Scientist: What surface does this 68-residue helical minibinder cover on its target, a Tudor domain-containing protein from Rudanella?

The target sequence, possibly a single domain, is MRQAITRDQLFEGAVVLYDGQERYTAIVQSVGKEQVCLLDIYGFCEERSTYSELRPCAISHYTLCRLGFRETEPLSTCYTMVLQTGRRPVSLYRKDRVWVLQIEANVVYVESLHQLQLVIWSLTGVMLKPMPAQPELEDDLINY

The starting binder is SVTKRELQRAIEIAQKLIKIYGIDLSTKEGRKLAIAYFKDVFRDFLGVDSEEEFQKGKKVFKKQVLGL

A model of the two together, with the target as the first chain:
């Protein structure tokens, strides 16, 4: 069962799922008392939404790659990156039905993308932001 | 599952990216890249991981955008 996102969970740059008149992945532009300003992850659709129209964005291969993570091995459930500030390594892996974030001695469970962003920011001062799309070409697309 | 409206929105976004980046759909290389951008939009914009749903959407994208 999906829980509603509350005002205190959001911040500028948070990646969320907009689920109002349309459904798409969006980036929070500003957080207001009753409304949230959104821009879709590609920057084409602007929206003013209520908090009830927002859902947690699931952590997935694609959203992690947009934040700068890379798989340690193909089809693995383990992702890594190195933060620019302080060259701190960050590990994230799927264990059962949760994601486990590890930064040095800190181990934190996260369930959604905005929570992952918030925890990393709280622990390191780095706010991860989605990168522009970088499509991957695969040999299996021969018959496109 | 993905609705028709959601799929058409993703196709619109992919088409905008194709135009912005000047992808040449008359070449095989351009059509492959166009499909790669559609895959990226389908996964990131719609947030859908299902391979079955992607293959259905890819078929529609190829017909509507690539004339295949």
């Amino acid at each position: 069962m999906r829980q509603a996102i509350t005002r205190d969970q959001l911040f500028e740059g948070a990646v969320v799922l907009y689920d109002g008149q349309e459904r798409y992945t969006a980036i929070v532009q500003s957080v207001g008392k009753e409304q949230v300003c959104l821009l879709d992850i590609y920057g084409f659709c602007e929206e003013r939404s209520t908090y009830s129209e927002l859902r947690p964005c699931a952590i997935s291969h694609y959203t992690l790659c947009r934040l700068g993570f890379r798989e340690t091995e193909p089809l693995s459930t383990c992702y890594t990156m190195v933060l620019q500030t302080g060259r701190r390594p960050v590990s994230l892996y799927r264990k059962d039905r949760v994601w486990v974030l590890q930064i040095e001695a800190n181990v934190v469970y996260v369930e959604s993308l905005h929570q992952l962003q918030l925890v990393i920011w709280s622990l390191t001062g780095v706010m991860l932001k989605p990168m522009p799309a970088q499509p991957e070409l695969e040999d299996d697309l021969i018959n496109y | 599952s993905v609705t028709k409206r959601e799929l058409q929105r993703a196709i619109e976004i992919a088409q905008k990216l194709i135009k912005i980046y000047g992808i040449d759909l008359s070449t095989k290389e351009g059509r492959k890249l166009a499909i790669a951008y559609f895959k990226d939009v389908f996964r990131d914009f719609l947030g859908v991981d299902s391979e079955e749903e992607f293959q259905k959407g890819k078929k529609v994208f190829k017909k509507q955008v690539l004339g295949l």

Colleague: It covers a mix of aromatic and charged groups. Binder helix 1 lies against target Tyr42 and Phe44, near Glu22 and Arg23. Helix 2 hydrogen bonds to the target strand at Thr25 and reaches Tyr62, Arg66 and the C-terminal tail. Nothing here is measured: both structures and outcomes are computed predictions.

Scientist: What does R43H, in helix 2, do?

Colleague: It ranks higher than the start and is carried forward. Arginine both touches and hydrogen bonds to target Tyr62, while histidine only touches it. Binder Ile35 also leaves target Tyr144. A compact ring may suit Tyr62 well enough to make the hydrogen bond dispensable.

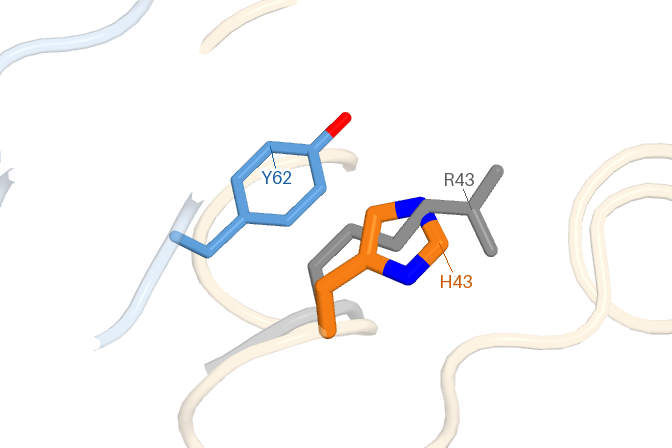
R43H beside target Tyr62, with the old side chain gray, the new one orange and the target blue. Dashes in these pictures mark polar contacts in a single prediction; the text goes by what most predictions agree on, which may be fewer bonds.

Scientist: And F54L/K58V, in helix 3?

Colleague: Predicted affinity is lower than for the best design so far, so both mutations are dropped. Neither position holds the target steadily, although binder Lys58 grazes target Asp140. The binder shifts, and its Asp44 takes over a hydrogen bond to target Tyr42 from its Asp40. Altered packing within the binder could be responsible.

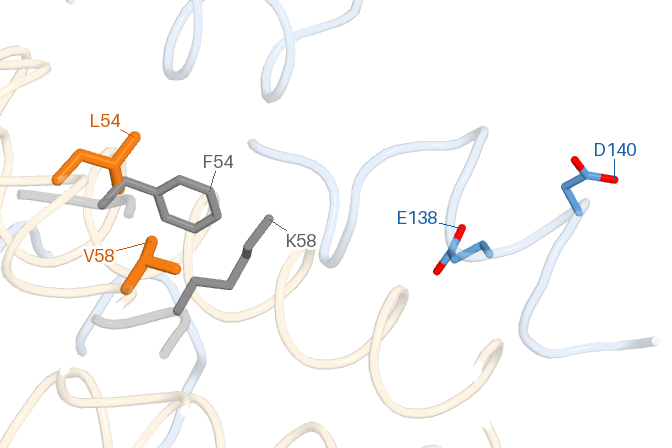
F54L/K58V with target Glu138 and Asp140.

Scientist: What about L17H, in helix 1?

Colleague: The mutant is far less likely to bind, by the model. Binder Leu17 rests against target Tyr42 and Phe44, whereas with histidine the binder cannot be placed reliably. A polar ring probably fits poorly on this hydrophobic patch.

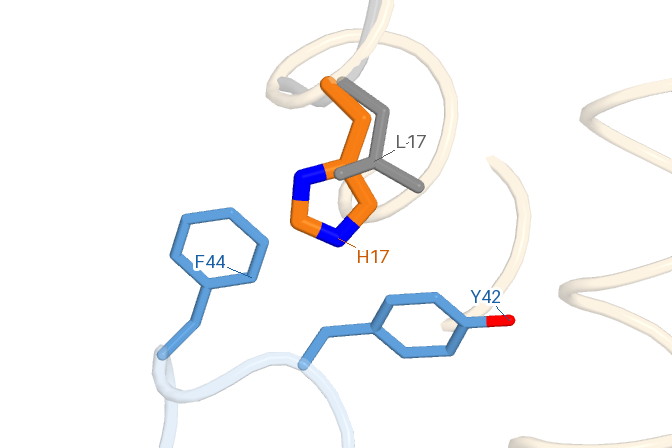
L17H laid onto the earlier design's pose, with target Tyr42 and Phe44.

Scientist: How does E29L, in helix 2, fare?

Colleague: It ranks lower. Neither glutamate nor leucine makes lasting contact with the target, so the contacts do not explain the loss.

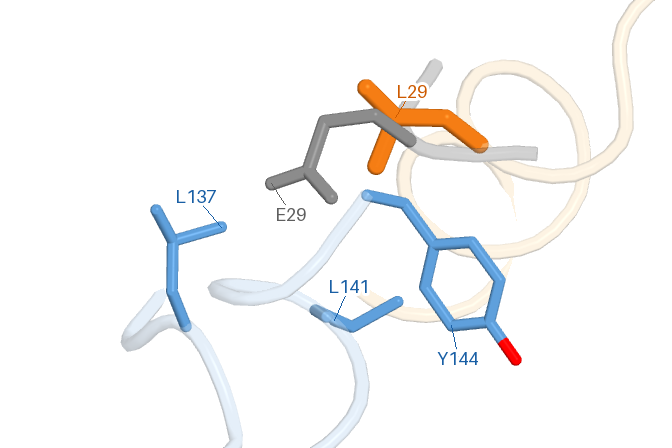
E29L with target Leu137, Leu141 and Tyr144.

Scientist: What happens with E6K, in helix 1?

Colleague: Predicted affinity is much lower. Binder Glu6 forms a salt bridge with target Arg23, and the lysine mutant has no dependable docking position. Putting one positive charge near another plausibly turns attraction into repulsion.

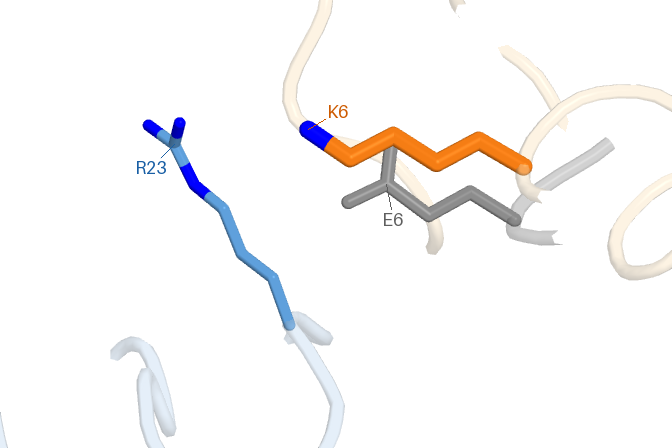
E6K with target Arg23.

Scientist: And H43L, back in helix 2?

Colleague: It is predicted to bind far worse, so binder His43 stays. Leucine still touches target Tyr62, so contact alone is not enough. Histidine and arginine both offer flat, polar groups, which may suit tyrosine better than a branched hydrocarbon does.

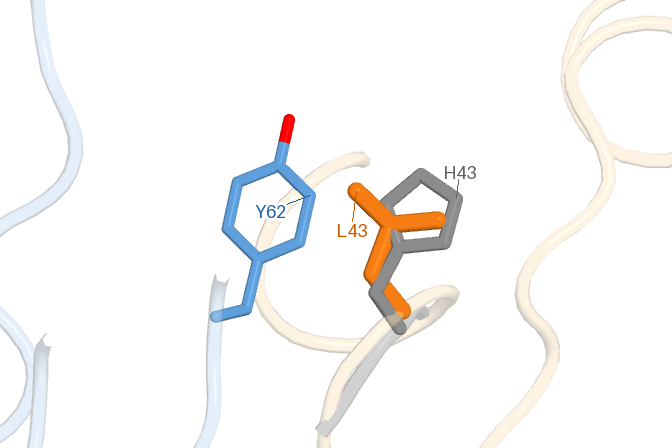
H43L with target Tyr62.

Scientist: What about E6Q/G47N, in helix 1 and the loop after helix 2?

Colleague: This pair ranks higher and joins R43H in the best design so far. Binder Gln6 gives up the salt bridge and only brushes target Arg23. Where Gly47 hardly reaches the target, Asn47 rests against target Leu17 and Ala58 and hydrogen bonds to the Ala58 backbone. That new anchor may outweigh the lost bridge, though neither mutation is tested alone.

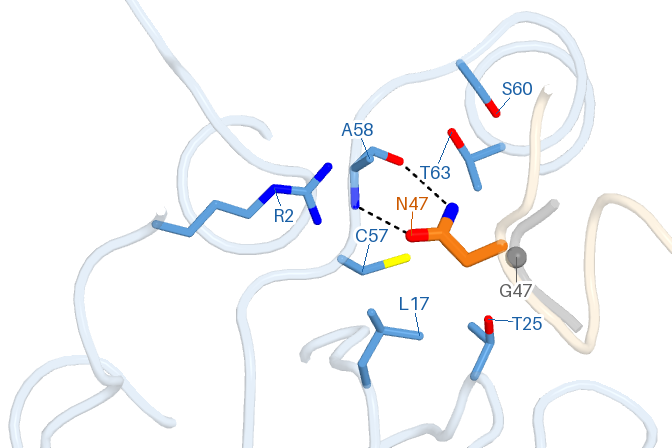
G47N with target residues including Leu17, Cys57 and Ala58.

Scientist: What does F45Y, near the end of helix 2, do?

Colleague: Predicted affinity is lower. Like phenylalanine, tyrosine sits against target Tyr24, Asp40 and Tyr42, with its backbone bonded to Thr25. However, binder Leu46 loses its backbone hydrogen bond to target Arg23, and binder Arg9 its packing against target Glu22. The added hydroxyl may nudge the neighbouring interface out of place.

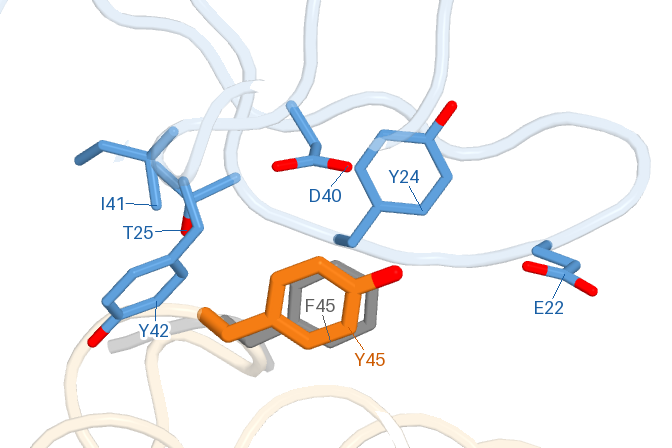
F45Y with target residues including Tyr24, Asp40 and Tyr42.

Scientist: And D44Y/N47M, in helix 2 and the following loop?

Colleague: The mutant is predicted to bind worse, despite wider contact. Binder Tyr44 reaches target Thr63 and bonds to the Tyr62 backbone, but cannot keep aspartate's salt bridge to target Arg66, which passes to binder Asp40. Binder Met47 adds contact with target Cys57 and Thr63 but loses the hydrogen bond to Ala58. Extra bulk seems not to repay the polar contacts given up.

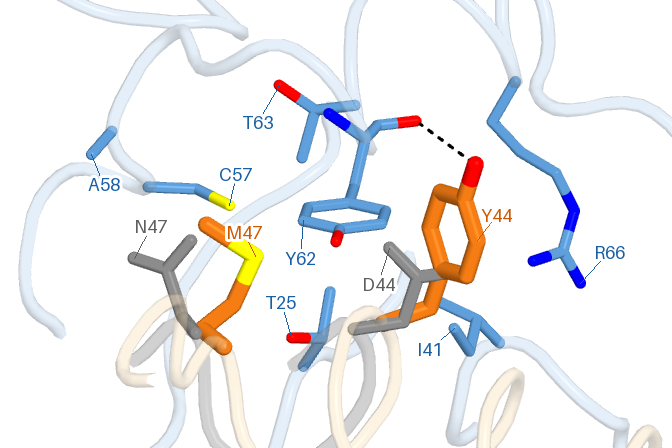
D44Y/N47M with target residues including Ala58, Tyr62 and Arg66.

Scientist: How about A36M, midway along helix 2?

Colleague: It ranks lower. Alanine skims target Leu141, and the longer methionine finds no stable partner. So small a change in contacts leaves the cause unclear.

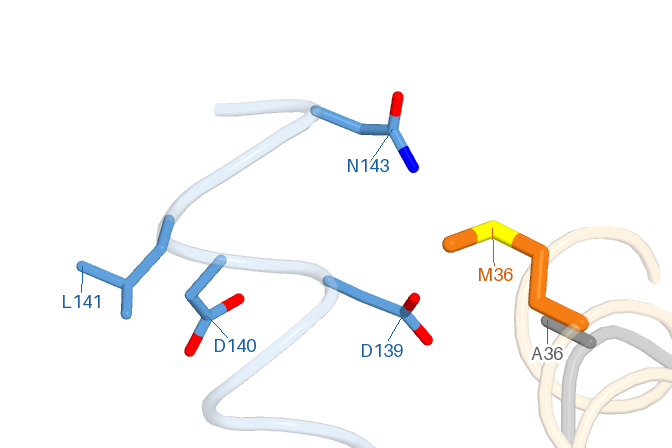
A36M with target Asp139, Asp140, Leu141 and Asn143.

Scientist: What does F45M give?

Colleague: A much lower predicted affinity. Methionine keeps phenylalanine's target neighbours and backbone bonds, but binder Leu46 loses its bond to target Arg23, and binder Asp40 gains contact with target Tyr62 and Pro135. A flexible chain probably braces this aromatic site less well than a rigid ring.

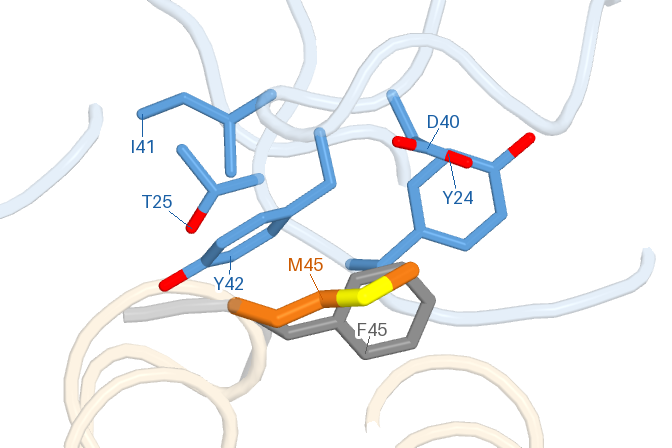
F45M with target residues including Tyr24, Thr25 and Tyr42.

Scientist: And N47M by itself?

Colleague: It ranks far lower. Methionine touches target Cys57, Ala58 and Thr63, but leaves target Leu17 and lacks the amide that bonds to the Ala58 backbone. That suggests the polar anchor matters. Since D44Y/N47M suffers less, D44Y may actually soften the loss in that pair.

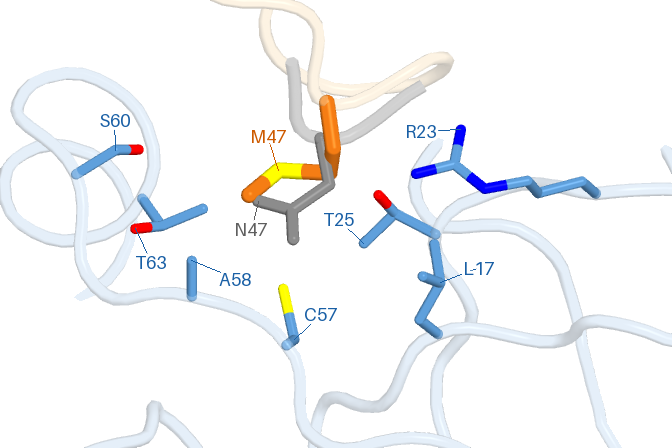
N47M with target residues including Cys57, Ala58 and Thr63.

Scientist: What about V41G, in helix 2?

Colleague: By the model, binding is far less likely. Valine presses against target Tyr42, while glycine offers it only a backbone hydrogen bond. Binder Asp40 and Leu46 also lose their backbone bonds to the target. Glycine probably both leaves a gap and loosens the helix.

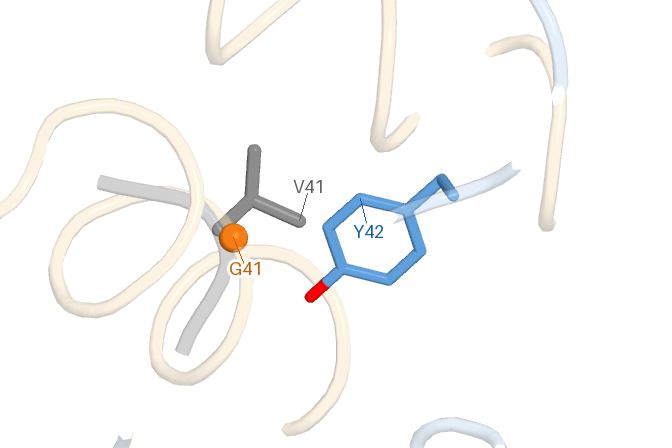
V41G with target Tyr42.

Scientist: And K32Y/N47D, in helix 2 and the loop?

Colleague: This mutant is predicted to bind far worse, and its placement on the target is uncertain. In the best design so far, binder Lys32 has no persistent partner, while Asn47 bonds to the target Ala58 backbone. Aspartate cannot donate a hydrogen bond as asparagine does, which may matter, but the tyrosine could contribute too.

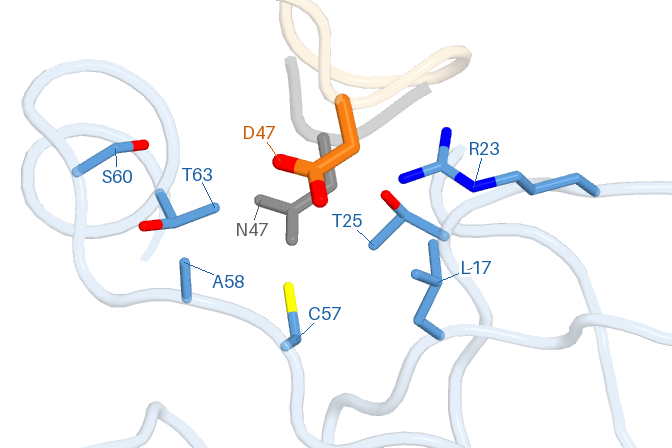
N47D with target residues including Leu17, Cys57 and Ala58.

Scientist: How does R9K/F45W, spanning helices 1 and 2, compare?

Colleague: It ranks about the same and is not kept. Binder Lys9 loses arginine's salt bridge to target Glu22. Tryptophan retains phenylalanine's contacts and adds target Ile41, while binder Asn47 trades its bond to target Ala58 for a backbone bond to Arg23. The larger ring appears tolerated, though gains and losses may be cancelling.

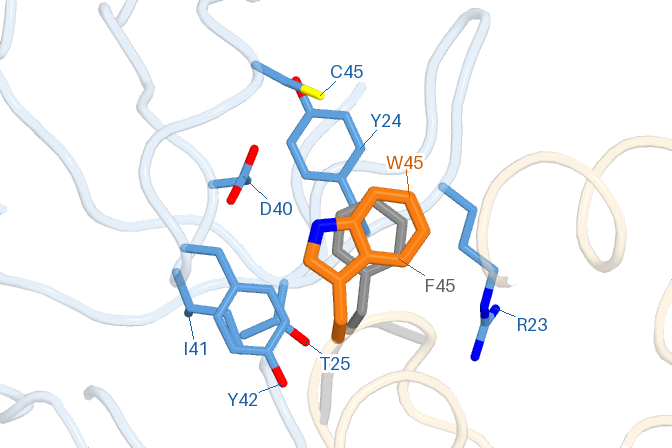
F45W with target residues including Tyr24, Ile41 and Tyr42.

Scientist: What about L46Y, at the end of helix 2?

Colleague: Predicted affinity is far lower. Tyrosine lies against target Arg23 and Tyr24, but leucine's backbone hydrogen bond to Arg23 disappears, as does that from binder Asp40 to target Tyr42. Accommodating the ring may displace the binder's backbone.

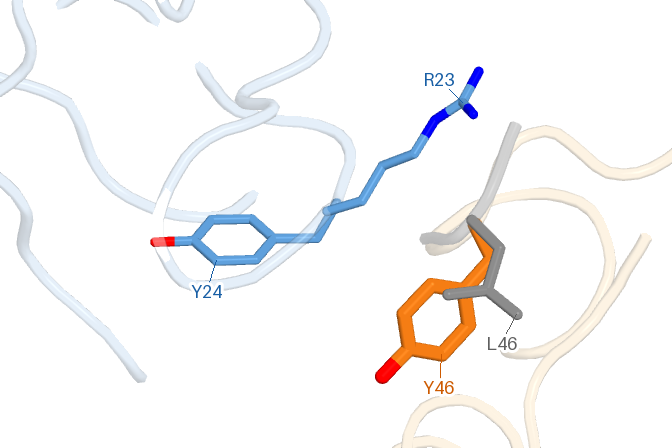
L46Y with target Arg23 and Tyr24.

Scientist: And F45T?

Colleague: It ranks far lower. The backbone bonds to target Thr25 survive, but the packing against target Tyr24, Asp40 and Tyr42 is gone. Threonine is presumably too small and polar to fill this site.

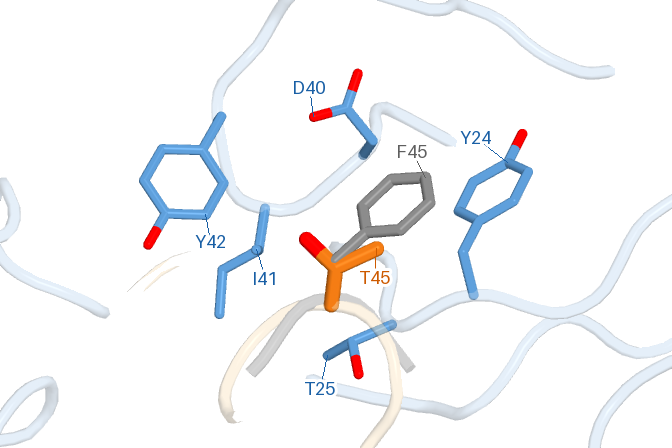
F45T with target residues including Tyr24, Asp40 and Tyr42.

Scientist: What does D40Q, in helix 2, do?

Colleague: It is predicted to bind better and becomes part of the best design so far. Aspartate's backbone bond to target Tyr42 gives way to glutamine's contacts with target Tyr62 and Ala133. Binder Asp44 leaves Tyr62 and hydrogen bonds to Tyr42. The longer, neutral side chain may better bridge the target's helix and tail.

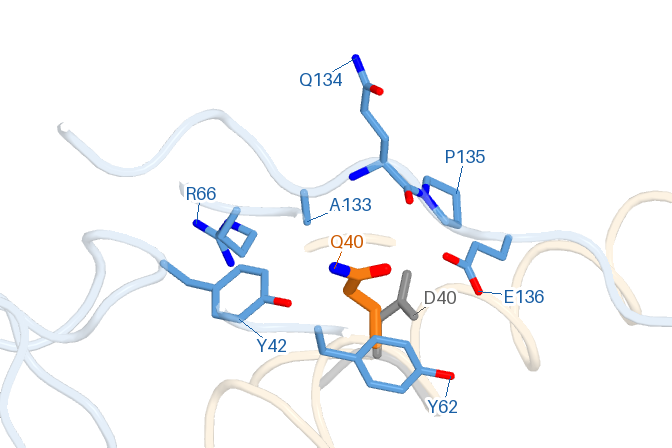
D40Q with target residues including Tyr42, Tyr62 and Ala133.

Scientist: And K16R/F45Y, in helices 1 and 2?

Colleague: Predicted affinity is essentially unchanged, and the pair is not kept. Binder Arg16 lies against target Phe44 as lysine does, and Tyr45 keeps phenylalanine's contacts. Binder Leu33 gains target Leu137, while binder Arg9 loses its packing against target Glu22. Either K16R or the newly present Gln40 might offset the earlier cost of F45Y.

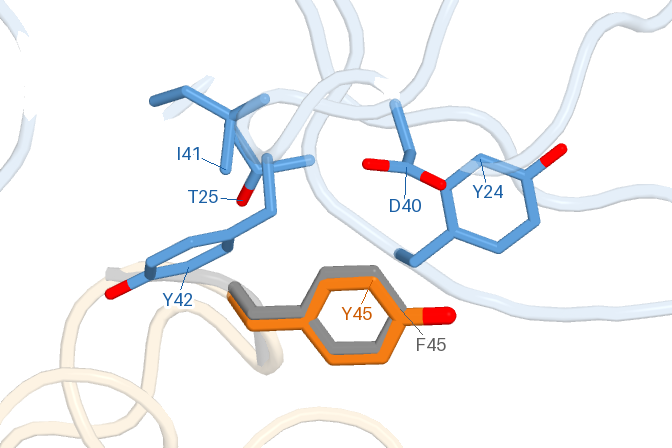
F45Y with target residues including Tyr24, Thr25 and Tyr42.

Scientist: Which design comes out best overall?

Colleague: The one carrying E6Q/D40Q/R43H/G47N. It ranks far higher than the start, and its interface is predicted with confidence.

Its sequence is SVTKRQLQRAIEIAQKLIKIYGIDLSTKEGRKLAIAYFKQVFHDFLNVDSEEEFQKGKKVFKKQVLGL

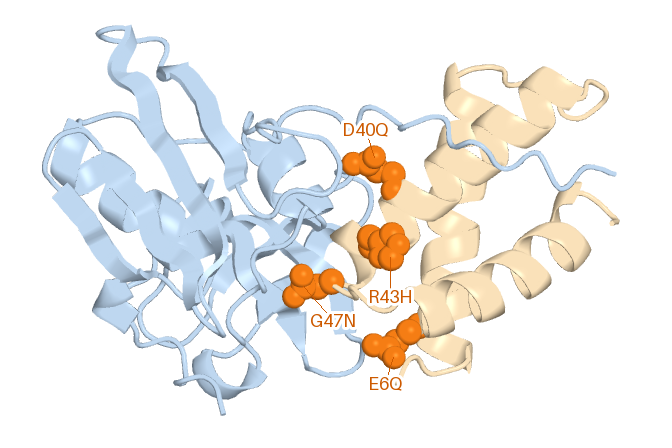
The final complex, with the target pale blue, the binder pale orange and the E6Q/D40Q/R43H/G47N side chains as orange spheres.

Scientist: So what does this target want from a binder?

Colleague: The predictions favor hydrophobic cover for target Tyr42 and Phe44, supplied by binder Ile13, Leu17, Ile20 and Val41. They also favor an aromatic ring at binder position 45, against target Tyr24, Asp40 and Tyr42, with the nearby binder backbone bonded to target Thr25 and Arg23. Phenylalanine serves well, while tryptophan and tyrosine break even only alongside other mutations.

Around that core, they favor polar side chains: binder His43 and Gln40 at target Tyr62, and Asn47 at the target Ala58 backbone. Salt bridges join binder Arg5 and Arg9 to target Glu22, Lys39 to target Glu138, and Asp44 to target Arg66.

On the binder, the predictions argue against lysine at position 6, histidine at 17, glycine at 41, leucine at 43, nonaromatic side chains at 45, tyrosine at 46 and methionine at 47. Touching more of the target does not by itself raise predicted affinity.